# Side-chain replacements in a minibinder for a Spo0A homolog

The starting design was an 85-residue minibinder, and modelling could not place it reliably on its target, the stage 0 sporulation protein A homolog from Clostridia bacterium. All structures and binding effects described here were computed, and none was measured.

Target sequence: MEKARVLIVDDQEGVRQLLQETCLLLGYEAMTAKSGLEALDLVQKHNFQIALVDMKMPGLNGLSTTERLLATGKHLNIIVMSGFCDGESEISELSSHLEIAAVMKKPFDLEELKVVLEKNISK

Starting design: MKKKEEKEKVILSFYDKNGIPVVEVAASNNKPVVEISDGLSAEDLKKAKEEIKKELKKEGIKERLIDFLDKILDRILSFLIRREQ

Each round made one or more replacements in the current lead, initially the starting design, and compared the variant with that lead.

## The binder's second helix and fourth strand

The first round tried F68L, and the predicted effect was negative. A smaller aliphatic side chain took the place of an aromatic ring in the binder's second helix. Neither version had a dependable pose, so contacts could not explain the difference.

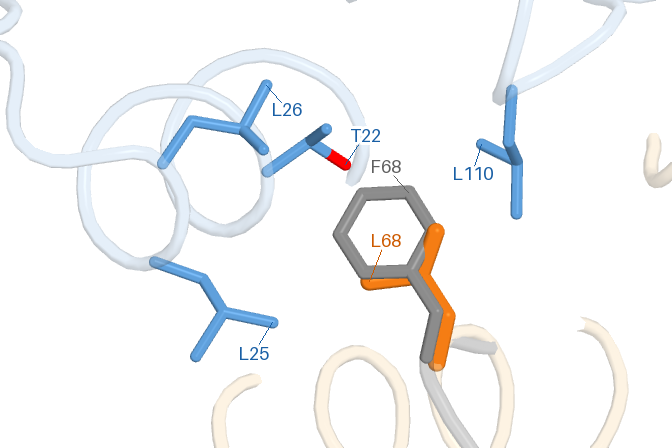
F68L near target Thr22, Leu25, Leu26 and Leu110, with the old side chain gray, the new one orange and target residues blue. Dashes in these pictures mark polar contacts in a single prediction; only those that persist from model to model count as bonds in the text.

With K31L+R75I, the design was predicted to bind worse. Positive charges on the fourth strand and second helix gave way to hydrocarbon, but the placement stayed uncertain and neither replacement could be singled out.

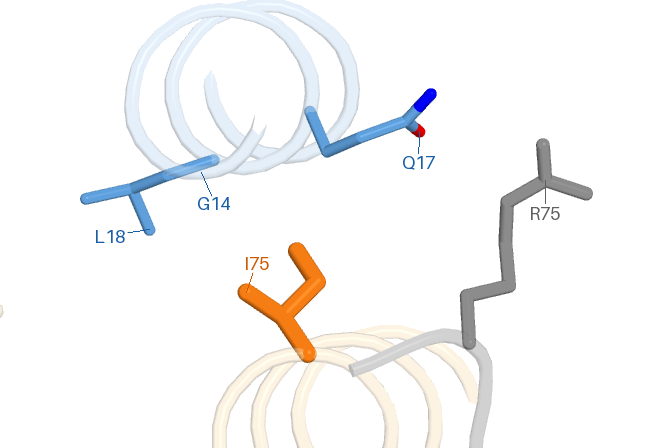
R75I with target Gly14, Gln17 and Leu18, the old binder superimposed on the new pose.

I36T reduced predicted binding. It put a smaller, more polar residue in the fourth strand, again with no trustworthy interface to interpret.

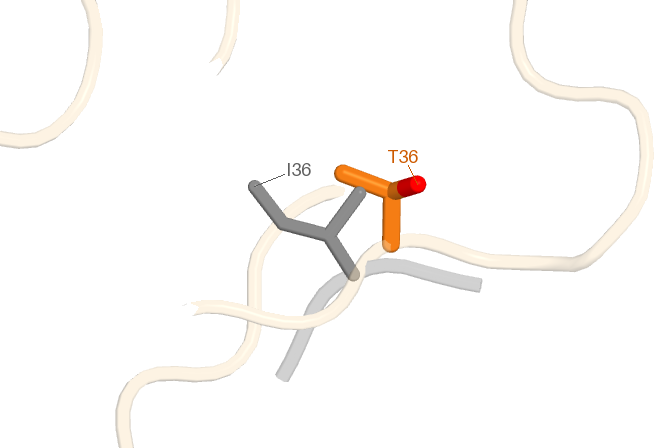
I36T, with the old binder superimposed on the new pose and no target residue near enough to draw.

For D38F, the predicted effect was negative. Exchanging a loop carboxylate for an aromatic ring left the binder's position unresolved, and the starting design remained the current lead.

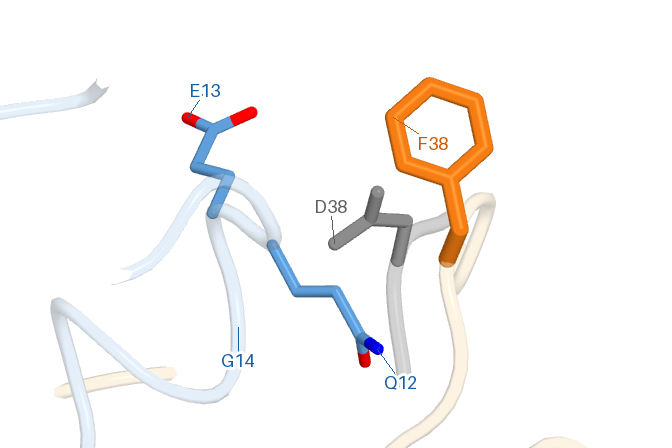
D38F beside target Gln12, Glu13 and Gly14.

## The helical face around target Thr22 and Leu25

I72V improved predicted binding and became the current lead. The binder now had a credible pose, with Val72 resting against the target's Thr22 and Leu110. Valine is isoleucine shortened by one carbon, so this largely nonpolar spot may have had room only for a compact side chain.

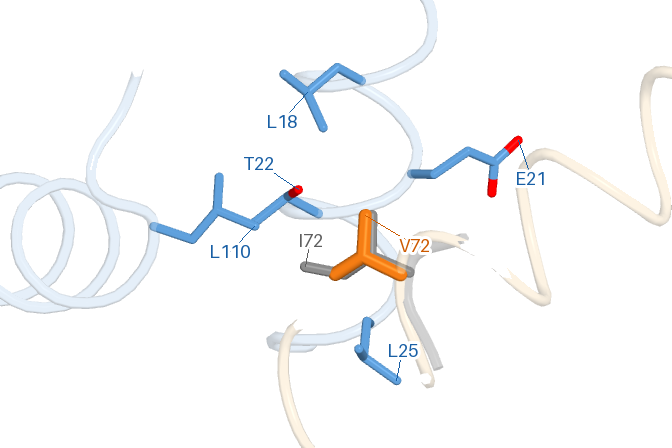
I72V among target Leu18, Glu21, Thr22, Leu25 and Leu110.

R75F was predicted to bind far worse. The binder's Arg75 had lain along target Glu21 and Leu25 and formed a salt bridge with Glu21. Arginine suits such a mixed surface because it has a hydrocarbon stem and a charged tip. Phenylalanine could not supply the charge, which plausibly explained why the pose became unreliable.

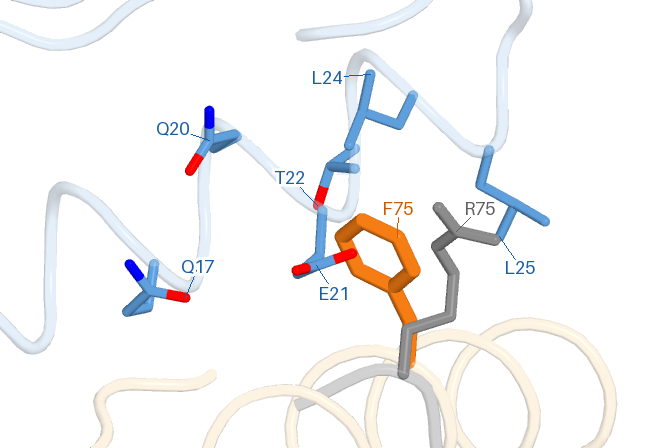
R75F near target Glu21, Leu24 and Leu25, the variant overlaid on the earlier pose.

The next round combined F68V+K71Q+I76K+F79Y, with a strongly negative predicted effect. In the current lead, Phe68 covered target Leu25, Leu26 and Leu110, while Ile76 met Gln17, Leu18 and Glu21. Lys71 only grazed Leu25, and Phe79 leaned on Gln17. The variant had no settled placement. Shrinking Phe68 and putting a charge beside target Leu18 were plausible causes, though neither was isolated.

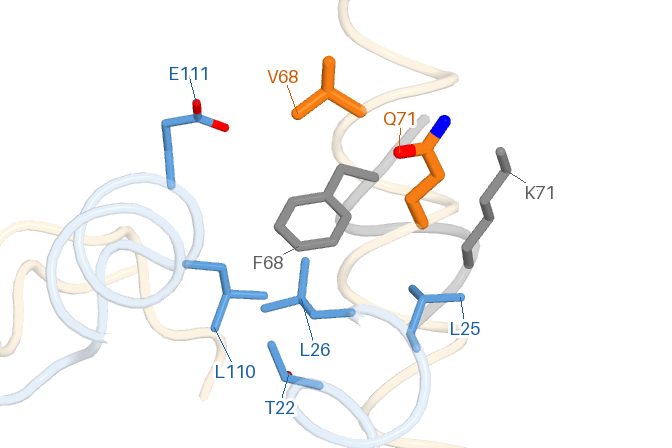
F68V+K71Q near target Leu25, Leu26 and Leu110, the variant overlaid on the earlier pose.

On its own, K71Q greatly improved predicted binding and was carried forward. Gln71 made fuller contact with target Leu25 than lysine had. A neutral amide may be easier to accommodate beside a leucine, although so modest a contact change hardly accounted for the size of the gain. Evidently a favorable replacement had been masked by its companions in the previous round.

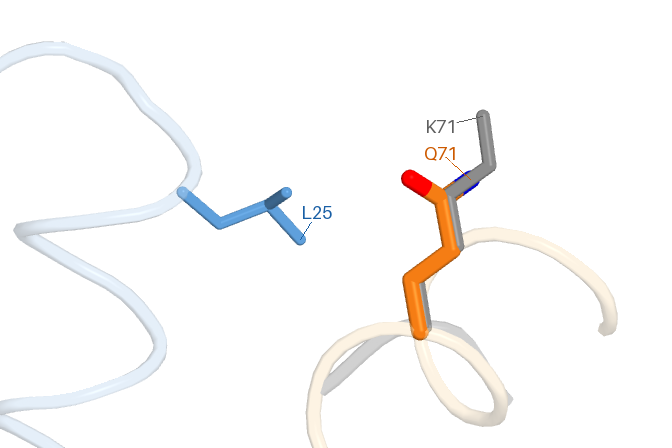
K71Q next to target Leu25.

## The strand beside the target's Pro107 loop

Predicted binding fell sharply with K31Q+V33A. The binder's Lys31 had formed a salt bridge with target Asp109, and Val33 had sat against Pro107, Phe108 and Asp109. The pair removed both a charge and nonpolar bulk, and the model could no longer position the binder with confidence. Either loss could have been responsible.

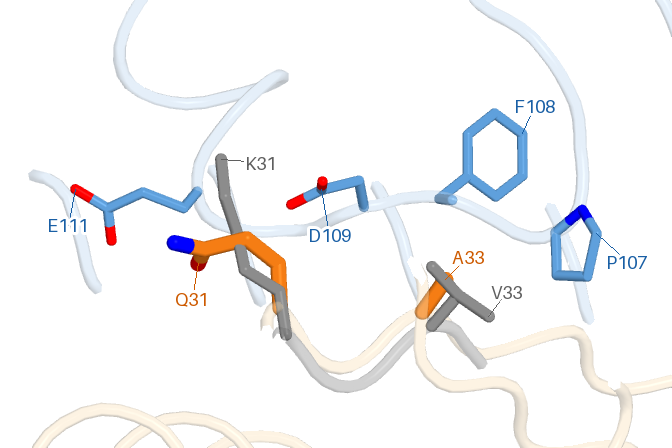
K31Q+V33A with target Pro107, Phe108, Asp109 and Glu111.

K31R+E35Q+I36L+S37F had a positive predicted effect and became the current lead. Arg31 kept the salt bridge to target Asp109 and also reached Glu111. Gln35 retained contact with Pro107 and added Lys106. Leu36 lay against Gly14 and Leu18, as isoleucine had, while Phe37 only brushed Gln12 and Gly14. The slightly wider coverage may have outweighed a new close approach between like charges, binder Asp38 and target Glu13, but no single replacement could be credited.

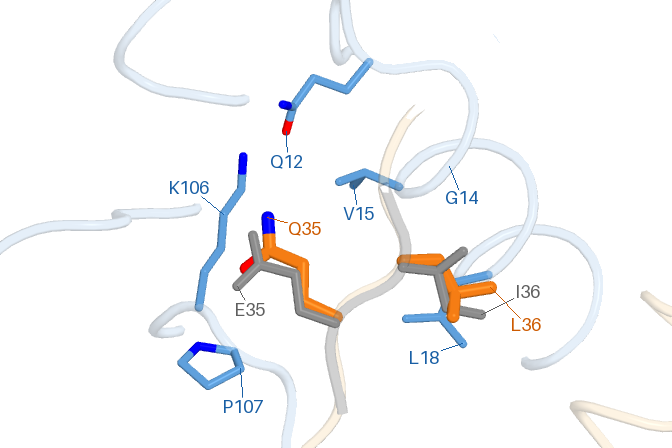
E35Q+I36L with target Gly14, Leu18, Lys106 and Pro107.

The variant V33Y+F79R was predicted to bind better, and both replacements were kept. Tyr33 met the same target residues as valine, Pro107, Phe108 and Asp109, but offered a broad ring of the kind that often sits well against proline. On the helix, Arg79 traded phenylalanine's contact with target Gln17 for a hydrogen bond to Gln20 and a salt bridge with Glu21. Binder Arg75 also gained contact with Leu24. Either replacement might have supplied the benefit.

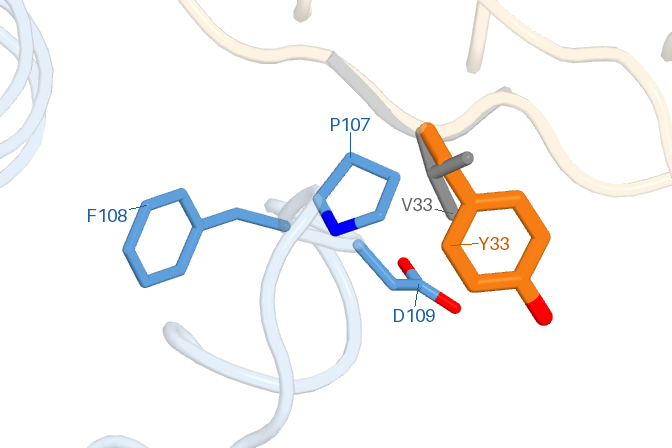
V33Y against target Pro107, Phe108 and Asp109.

## The leucine patch and its polar rim

D38E+F68W+R75S+R79K greatly reduced predicted binding. The binder's Asp38 had touched target Gln12 and hydrogen-bonded to the backbone of Glu13 and Gly14, whereas the longer Glu38 made only glancing contact. Trp68 stayed on the target's leucines and exchanged Glu111 for Thr22, while binder Val72 shifted from Thr22 to Leu25. Ser75 held Glu21 by a hydrogen bond in place of a salt bridge and lost Leu24. Lys79 kept its salt bridge to Glu21 but lost Gln20. Together these changes suggested a poorer overall fit, with no single cause established.

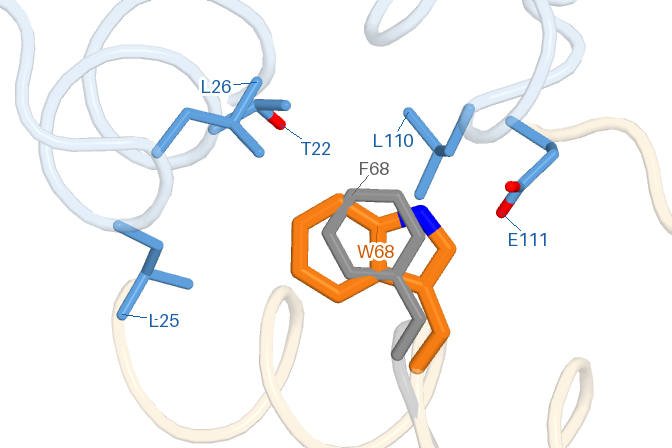
F68W with target Thr22, Leu25, Leu26, Leu110 and Glu111.

R79A left predicted binding essentially unchanged, and the current lead kept arginine. Alanine gave up the hydrogen bond to target Gln20 and the salt bridge with Glu21, scarcely reaching Gln17 and Glu21. Those polar bonds apparently added little, perhaps because water competes well for exposed groups. The earlier gain from V33Y+F79R therefore more likely came from Tyr33 or from removing Phe79.

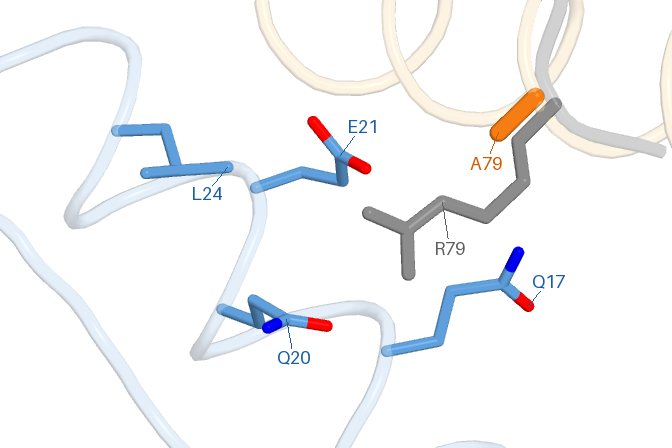
R79A near target Gln17, Gln20, Glu21 and Leu24.

For L36M+R64W, the predicted effect was strongly negative. Binder Leu36 had fitted against target Gly14 and Leu18, and Arg64 had formed a salt bridge with Glu111. Methionine is more flexible than leucine, and tryptophan is bulky and uncharged. Either change might have caused the loss of a dependable pose.

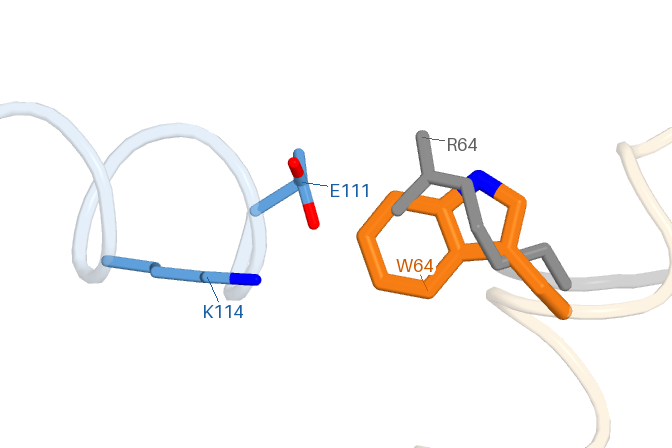
R64W near target Glu111 and Lys114, the variant overlaid on the earlier pose.

V72Q was predicted to bind much worse. Valine's contact with target Thr22 and Leu110 gave way to an uncertain placement. Glutamine is both longer and more polar, so this result, like the comparison with isoleucine, suggested a site suited to a small nonpolar residue.

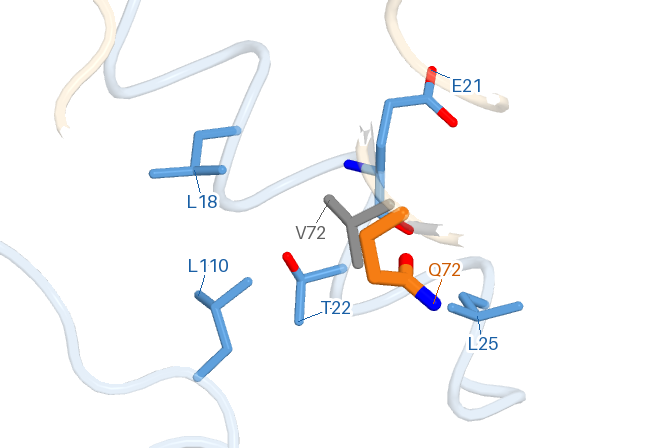
V72Q among target Leu18, Thr22, Leu25 and Leu110, the variant overlaid on the earlier pose.

Q71S+I76L brought a large drop in predicted binding. Binder Gln71 by now only skimmed target Leu25, and serine did the same. The clearer change was at position 76, where isoleucine had contacted target Leu18 and Glu21 but leucine met Gln17 instead. Different branching may have cost the nonpolar contact with Leu18, although a contribution from Ser71 could not be excluded.

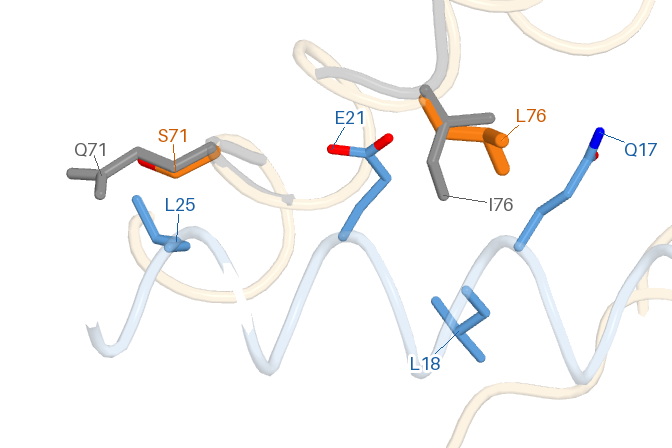
Q71S+I76L with target Gln17, Leu18, Glu21 and Leu25.

## The interface as a whole

The best design was the lead established by V33Y+F79R, carrying K31R+V33Y+E35Q+I36L+S37F+K71Q+I72V+F79R relative to the start. It had a confidently modelled interface and was predicted to bind far better than the starting design.

Final design: MKKKEEKEKVILSFYDKNGIPVVEVAASNNRPYVQLFDGLSAEDLKKAKEEIKKELKKEGIKERLIDFLDQVLDRILSRLIRREQ

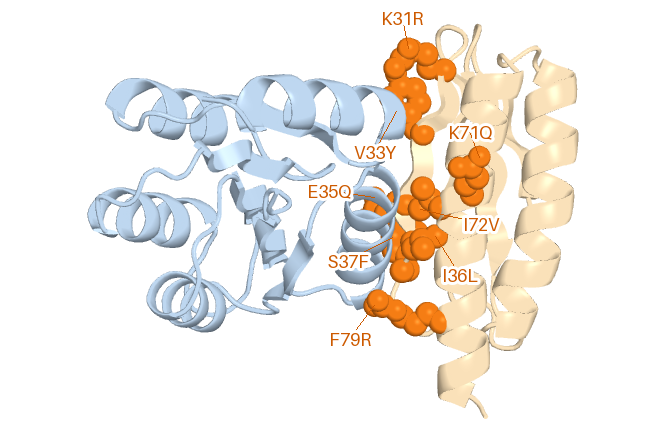
The whole final complex, with the target pale blue, the binder pale orange and side chains that differ from the start as orange spheres.

The predictions favored a closely fitted nonpolar center over target Leu18, Thr22, Leu25, Leu26 and Leu110. The binder covered it with aromatic Phe68, compact Val72 and branched Ile76 on the helix, and with Val34 and Leu36 on the strand. Val34 also formed a backbone hydrogen bond with target Phe108, while Tyr33 and Gln35 lay along the surrounding loop. Single replacements gave the clearest support for valine at 72, neutral glutamine at 71 and arginine at 75.

Around that center, the favored design met the target's acidic residues with positive charges: Arg75 at Glu21, Arg31 at Asp109, Arg64 at Glu111 and Arg83 at Glu13. The short Asp38 bonded to the target backbone at Glu13 and Gly14. Not every salt bridge mattered, since alanine served about as well as Arg79.

The predictions argued against a longer or polar side chain at 72 and against losing Arg75. Less directly, because those replacements came in groups or lacked a reliable pose, they discouraged resizing Phe68, altering Ile76 or Asp38, shrinking residue 33, and removing the charges at 31 and 64.